# Review of a nanobody designed against FtsK

The target was a sequence from the Marinobacter DNA translocase FtsK: MSELQSYEDGSTDPFYSDAVQLVIERGRPSVSYVQRKLKLGYNRAWRMIEAMQRQGIIDQAGPDGKVIAGASKGNEK

The starting binder was a 120-residue nanobody: QVQLQESGGGLVQPGGSLRLSCAASGSIFGINAMGWYRQDPGKGRELVALILSDDLLVYAGSVKGRFTISRDNAKNTVYLEMSSLKPEDTAVYYCNAYKGSFVDSAYAFWGQGTQVTVSS

Predicted starting complex, target first:
Amino acid sequence: MSELQSYEDGSTDPFYSDAVQLVIERGRPSVSYVQRKLKLGYNRAWRMIEAMQRQGIIDQAGPDGKVIAGASKGNEK
Amino acid sequence: QVQLQESGGGLVQPGGSLRLSCAASGSIFGINAMGWYRQDPGKGRELVALILSDDLLVYAGSVKGRFTISRDNAKNTVYLEMSSLKPEDTAVYYCNAYKGSFVDSAYAFWGQGTQVTVSS
Repeated sequence: MSELQSYEDGSTDPFYSDAVQLVIERGRPSVSYVQRKLKLGYNRAWRMIEAMQRQGIIDQAGPDGKVIAGASKGNEK
Repeated sequence: QVQLQESGGGLVQPGGSLRLSCAASGSIFGINAMGWYRQDPGKGRELVALILSDDLLVYAGSVKGRFTISRDNAKNTVYLEMSSLKPEDTAVYYCNAYKGSFVDSAYAFWGQGTQVTVSS
């Protein structure tokens, strides 16, 4: 018996790190921005934003959210 | 099902350095992020540093430039090198691992915490 509706953890999405970078560069957790930049549906982009909240990258999902973290690529020269 | 073993905490003077280690064992297949959080009494845990599966590094603004997260995949170990430590960095530091799925809810696993105290 599946106890879950078709909910997916956004942190497992192959585009997750790209979405994190976009949110941090934008300075706010904009679902529409992630959708446009990555050409994804609303629910998929929203699940990635929600995962950022769970990981503490943003303080809350939604238009009033703030980005709390910065990012860099680990193996950048 | 994922065990996280932390080490490296302690007491240091302001301006000092520490290196935290966190070794993951058990059912580690599918871990897609590891990192460090810290907690003051009476507050929630706040992100300190996170490393994603593609090596994107994420830092809290308050520690950027002073702390460095890294990973040794052969040892399933994540490190936090802390430098230029300040009294406000005093906290219990928790290692964290995220193991998620497109089908089920994500699982977050936590270590027991290691105390870092920065005091003269």

The site combined a helical face of the target (Ser11 to Gln21), a patch from Gln55 to Ile57, and a strand around Gly70 and Ser72. The binder's CDR2 lay against the helical face and paired with the strand, while its Tyr37, Leu47 and Leu50 covered the patch.

All structures and outcomes here were computed, and none was measured. Numbering runs sequentially along each chain, without an antibody scheme. Each step made swaps in the working design, the best binder up to that point.

## 1. Asp55Thr and Leu57Gln

Swapping in Asp55Thr and Leu57Gln was predicted to destabilize the complex, and both were dropped. Binder Asp55 and Leu57 had formed backbone hydrogen bonds with target Gly74 and Ser72 respectively, and the leucine had rested against Gly74. The variant could not be placed reliably. The strand pairing may have suffered, but neither swap could be singled out.

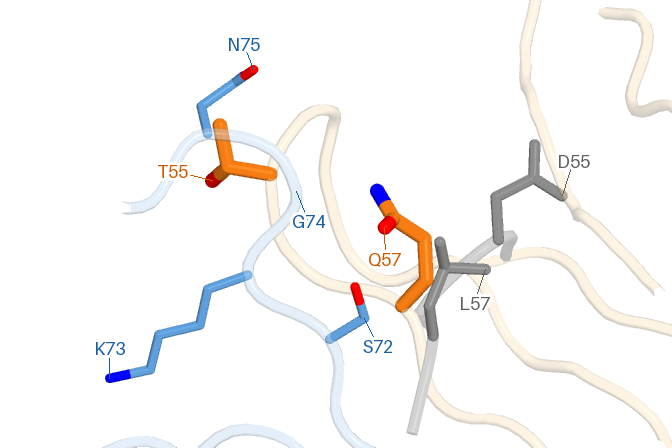
Leu57Gln and Asp55Thr beside target Ser72 to Asn75, with old side chains gray, new ones orange and target residues blue. Here and below, any dashes link polar atoms that lie close in one sampled model; some don't hold up in repeat predictions, and the text doesn't count them.

## 2. Phe102Arg and Tyr107Val

With Phe102Arg and Tyr107Val in CDR3, the nanobody was predicted to bind better, and both entered the working design. Binder Phe102 had only grazed target Tyr7. Arginine lay against target Gln5 and Tyr7, hydrogen-bonded to Gln5 and paired backbones with Glu8. Its long, polar side chain plausibly suited this polar stretch. Binder position 107 made no lasting contact either way, though its contribution was not separated.

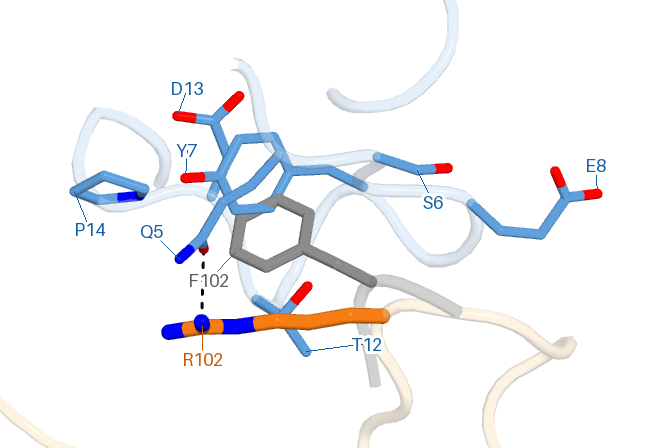
Phe102Arg near target Gln5, Tyr7 and Glu8.

## 3. Arg102Gln and Ser105His

Arg102Gln with Ser105His left predicted binding about level, and neither was adopted. Glutamine lost the arginine's hydrogen bonds and merely brushed target Tyr7, Glu8 and Thr12. Histidine gave up the serine's faint contact with target Glu8 and Asp9. This cast doubt on how much the arginine's bonds had mattered.

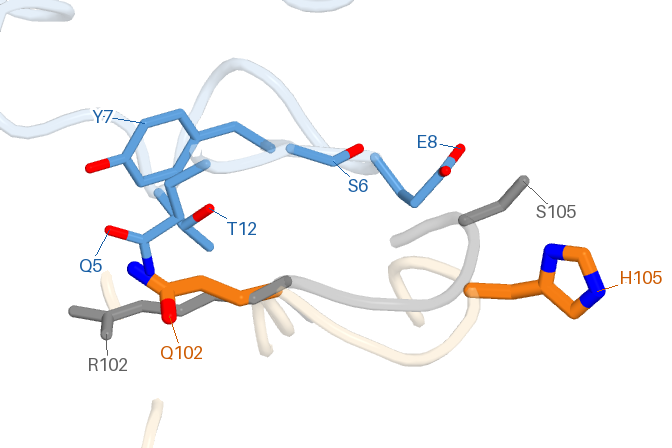
Arg102Gln and Ser105His near target Gln5, Tyr7, Glu8 and Thr12.

## 4. Leu56Arg

Leu56Arg brought a large predicted loss and was rejected. The CDR2 leucine had nestled against Ser17, Val20 and Gln21 on the target helix, whereas the variant had no dependable binding position. A long, charged side chain probably fitted poorly against the nonpolar valine.

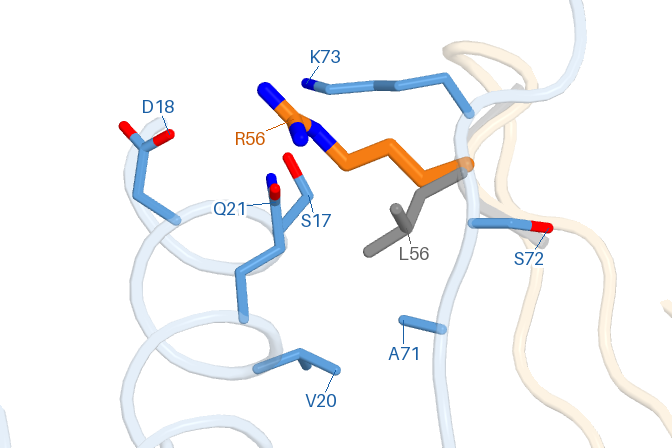
Leu56Arg laid onto the earlier pose, near target Ser17, Val20 and Gln21.

## 5. Ala33Tyr

The CDR1 swap Ala33Tyr was expected to reduce affinity, so alanine stayed. It had lightly touched target Gln55, while tyrosine leaned on target Ser11. Binder Asn32 lost its hydrogen bonds to that serine, and binder Asp55 lost its backbone bond to target Gly74. The bulky ring may have shifted the interface, at a cost that new contacts with target Val20, Ile24 and Ala71 did not repay.

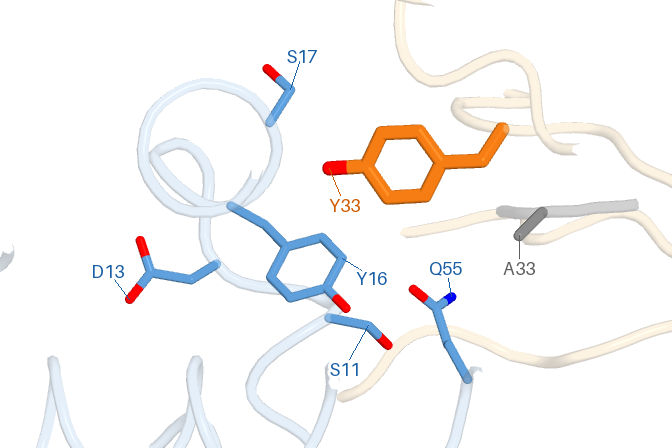
Ala33Tyr near target Ser11, Tyr16 and Gln55.

## 6. Tyr59Thr and Asp104His

Together, Tyr59Thr and Asp104His were predicted to stabilize the complex, and both were carried forward. Threonine kept the tyrosine's backbone bond to target Gly70, so that pairing needed no ring. Binder Asp104 had skirted target Glu8 and Asp9, while histidine made no steady contact. Removing an acid near other acids may have helped, but neither swap was tried alone.

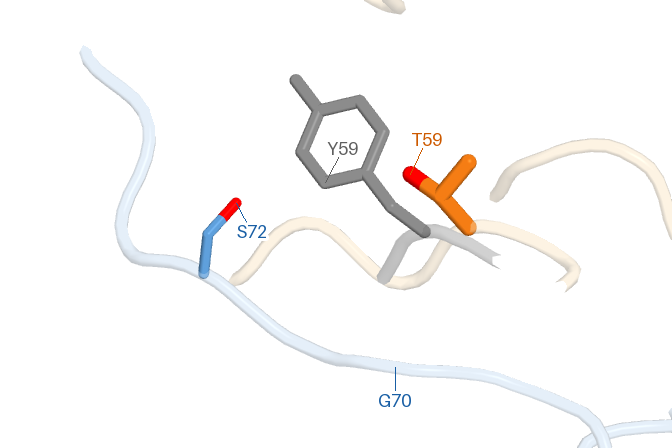
Tyr59Thr beside target Gly70 and Ser72.

## 7. Leu56Pro

The Leu56Pro variant was expected to be a much weaker binder and was discarded. The leucine by now bridged the target's helix (Ser17, Val20, Gln21) and strand (Ala71, Lys73). With proline, no convincing complex emerged. Its ring has less reach and restricts the backbone, either of which could have broken that bridge.

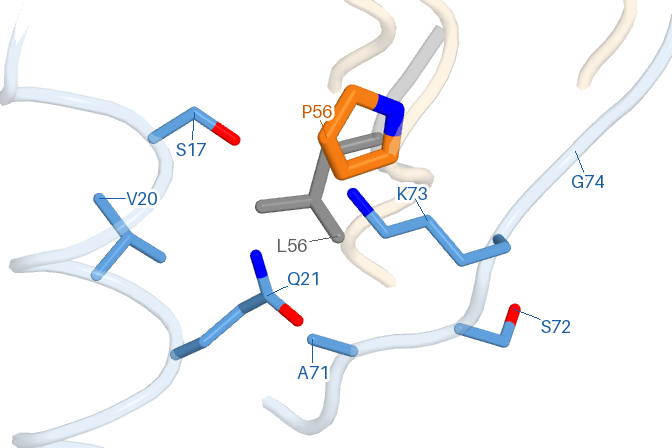
Leu56Pro laid onto the earlier pose, among target Ser17, Val20, Gln21, Ala71 and Lys73.

## 8. Leu56Thr

Leu56Thr was predicted to destabilize the complex severely, and leucine remained. The leucine's contacts with helix and strand gave way to an uncertain placement. Threonine is shorter, branched near the backbone and partly polar. Alongside arginine and proline, it suggested that this spot needed both leucine's shape and its nonpolar surface.

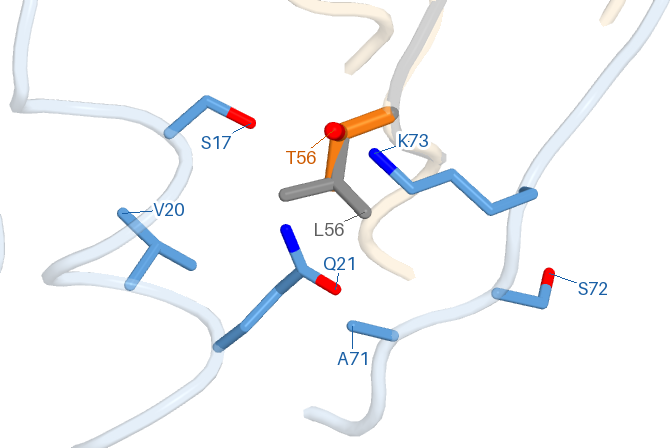
Leu56Thr laid onto the earlier pose, near target Val20, Gln21 and Ala71.

## 9. Asp55Leu

Asp55Leu made no appreciable difference to predicted affinity and was not kept. Leucine preserved the backbone bond to target Gly74 and removed a negative charge near target Glu76. That repulsion apparently cost little, and the position seemed to act mainly through its backbone.

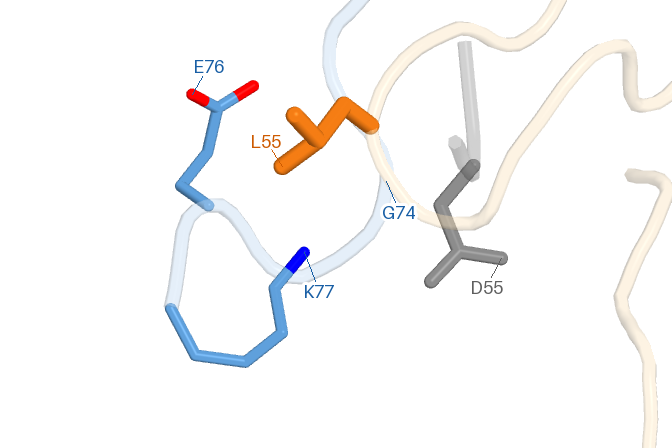
Asp55Leu beside target Gly74, Glu76 and Lys77.

## 10. Leu50His and Ala108Lys

With Leu50His and Ala108Lys, the design was predicted to bind far worse, and both were abandoned. Binder Leu50 had pressed against target Gln55, but histidine scarcely reached it, and binder Tyr37 lost its packing there too. Binder position 108 had no stable contact before or after. A polar ring disturbing the packing around Gln55 was the likelier cause, although the lysine could not be cleared.

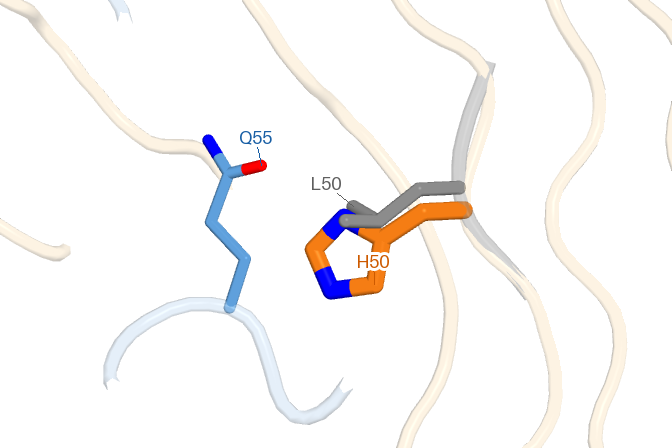
Leu50His beside target Gln55.

## 11. Leu57Gly

Leu57Gly was expected to reduce affinity sharply and was set aside. The leucine had paired backbones with target Ser72 and covered Gly74, while the variant found no well-defined position. Glycine can make the same backbone bond, so lost packing or added flexibility probably explained the result.

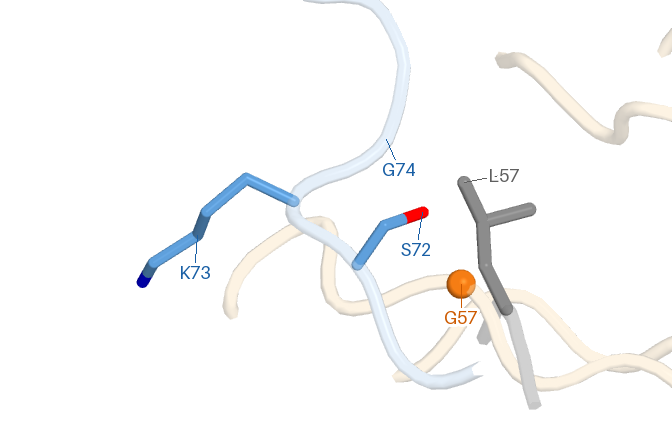
Leu57Gly beside target Ser72, Lys73 and Gly74.

## 12. Asp54Glu

Asp54Glu gave a predicted gain and joined the working design. The aspartate's hydrogen bond to target Ser17 disappeared, and glutamate sat near the like-charged target Asp18, so the local contacts did not explain it. Elsewhere, binder Leu52 moved its packing from target Ser17 to Val20, and binder Arg102 gained a hydrogen bond to target Tyr7. The better nonpolar match for Leu52 may have contributed.

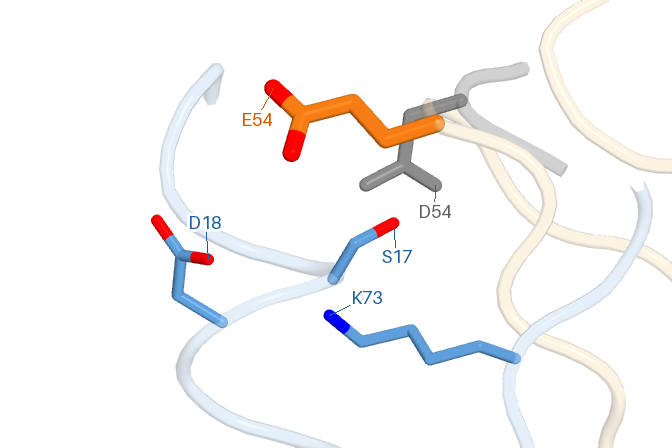
Asp54Glu near target Ser17, Asp18 and Lys73.

## 13. Tyr98Asn

The CDR3 swap Tyr98Asn was expected to enhance affinity and was retained. Tyrosine had lain against target Gln55, whereas asparagine hydrogen-bonded to target Ser11. Binder Ala106 gained packing against target Asp9, and binder Arg102 lost its bond to target Tyr7. A compact amide may have let the loop settle more comfortably on this polar surface.

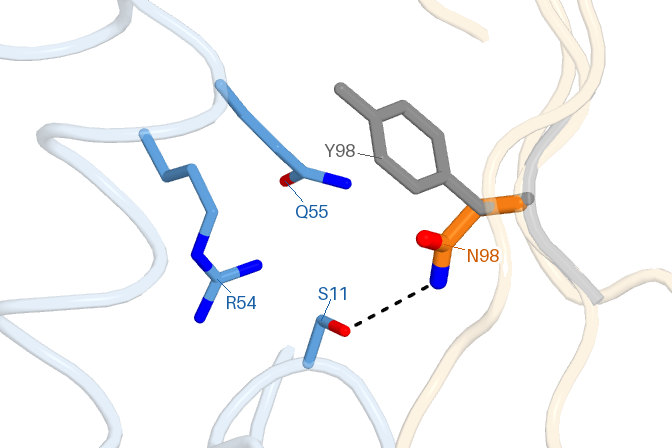
Tyr98Asn near target Ser11, Arg54 and Gln55.

## 14. Ser105Gly

After Ser105Gly, predicted binding was essentially unchanged, so serine stayed. It had only skimmed target Glu8 and Asp9, and glycine touched target Tyr7, Asp9 and Thr12 just as lightly. The position appeared peripheral.

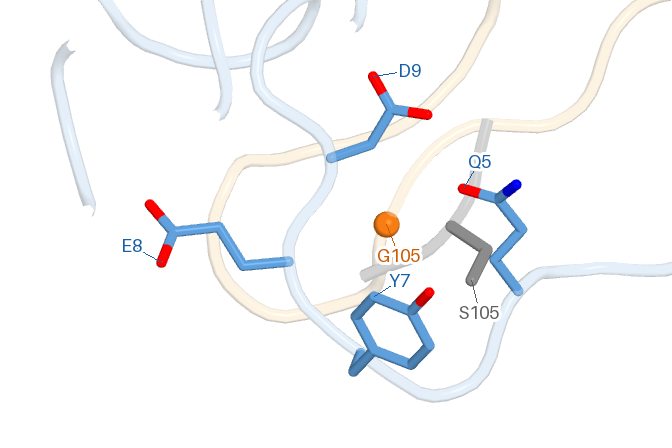
Ser105Gly near target Tyr7, Glu8 and Asp9.

## 15. Asp55Gly and His104Gly

Asp55Gly with His104Gly was predicted to be roughly neutral, and the working design stood. Binder Gly55 kept the backbone bond to target Gly74. Where binder His104 had made glancing contacts, glycine's backbone hydrogen-bonded to target Glu8, Asp9 and Thr12. The cost of ordering more flexible loops may have cancelled the benefit.

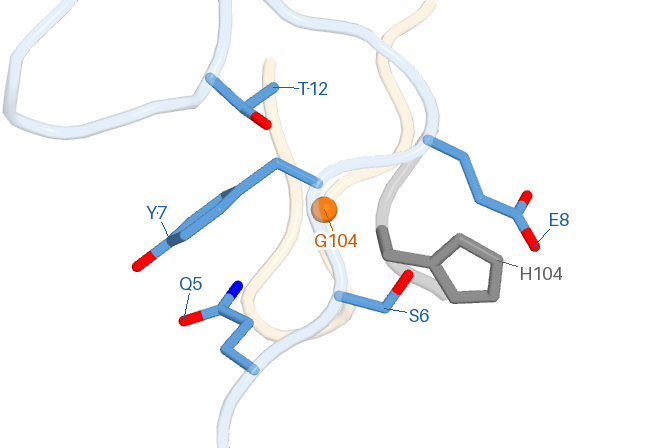
His104Gly near target Tyr7, Glu8 and Thr12.

## 16. Leu52Pro

Leu52Pro produced a steep predicted loss and was rejected. The leucine had sat against target Tyr16 and Val20, and the variant could not be positioned with confidence. Proline probably removed that hydrophobic contact and may also have distorted CDR2.

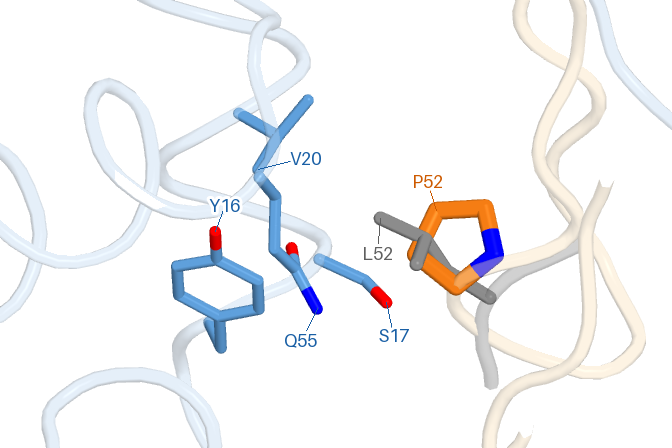
Leu52Pro laid onto the earlier pose, near target Tyr16, Ser17 and Val20.

## 17. Leu52Val

The Leu52Val variant was expected to be a weaker binder and was not adopted. The shorter valine still met target Tyr16 but no longer reached Val20, and binder Ser53 lost its backbone bond to target Ser17. New hydrogen bonds to target Ser11 and Asp9 did not compensate, nor did separating binder Glu54 from target Asp18. As with proline, leucine's reach seemed to matter.

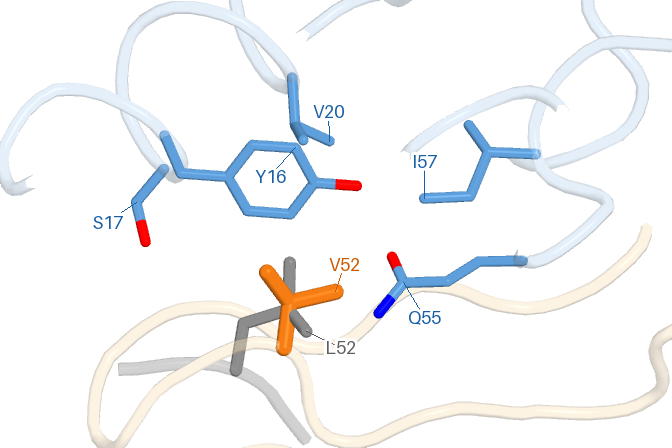
Leu52Val near target Tyr16, Ser17 and Val20.

## The resulting design

The best design overall came from step 13: QVQLQESGGGLVQPGGSLRLSCAASGSIFGINAMGWYRQDPGKGRELVALILSEDLLVTAGSVKGRFTISRDNAKNTVYLEMSSLKPEDTAVYYCNANKGSRVHSAVAFWGQGTQVTVSS

It carried Asp54Glu, Tyr59Thr, Tyr98Asn, Phe102Arg, Asp104His and Tyr107Val. It was predicted to bind far better than the starting nanobody, with a confidently modelled interface.

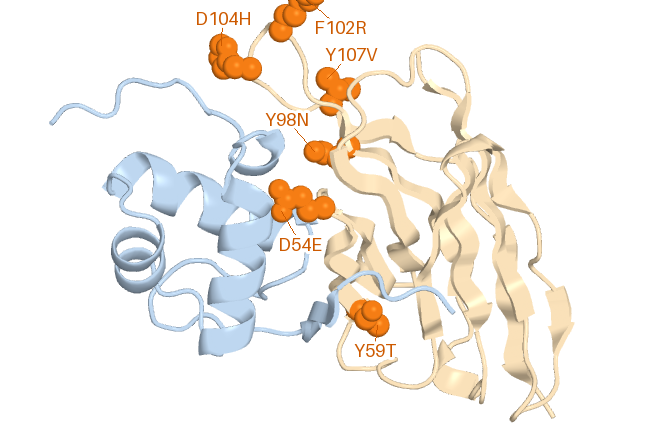
The whole final complex, with the target pale blue, the binder pale orange and side chains that differ from the start as orange spheres.

## What this target wants from a binder

The predictions favored a leucine-rich CDR2: Leu52 against target Tyr16 and Val20, Leu56 between helix and strand, and Leu57 along target Ser72 to Gly74. Binder Leu50 and Tyr37 held target Gln55, with binder Leu47 alongside. Every variant that replaced a CDR2 leucine fared worse, though Leu50 was changed only in a pair. Shorter, polar or proline substitutes there were disfavored, as was a bulky ring at binder position 33.

Binder positions 55, 57, 59 and 61 paired backbones with target Gly74, Ser72, Gly70 and Ile68, and positions 55 and 59 tolerated quite different side chains. Around this core, the predictions preferred glutamate at binder position 54 and asparagine at 98, facing target Ser11. Support for a polar residue at binder position 102 and a non-acidic one at 104 was less certain, since both arrived in paired swaps and neither was among the final design's firm contacts. Overall, the predictions favored preserving CDR2 packing over adding hydrogen bonds at the edge.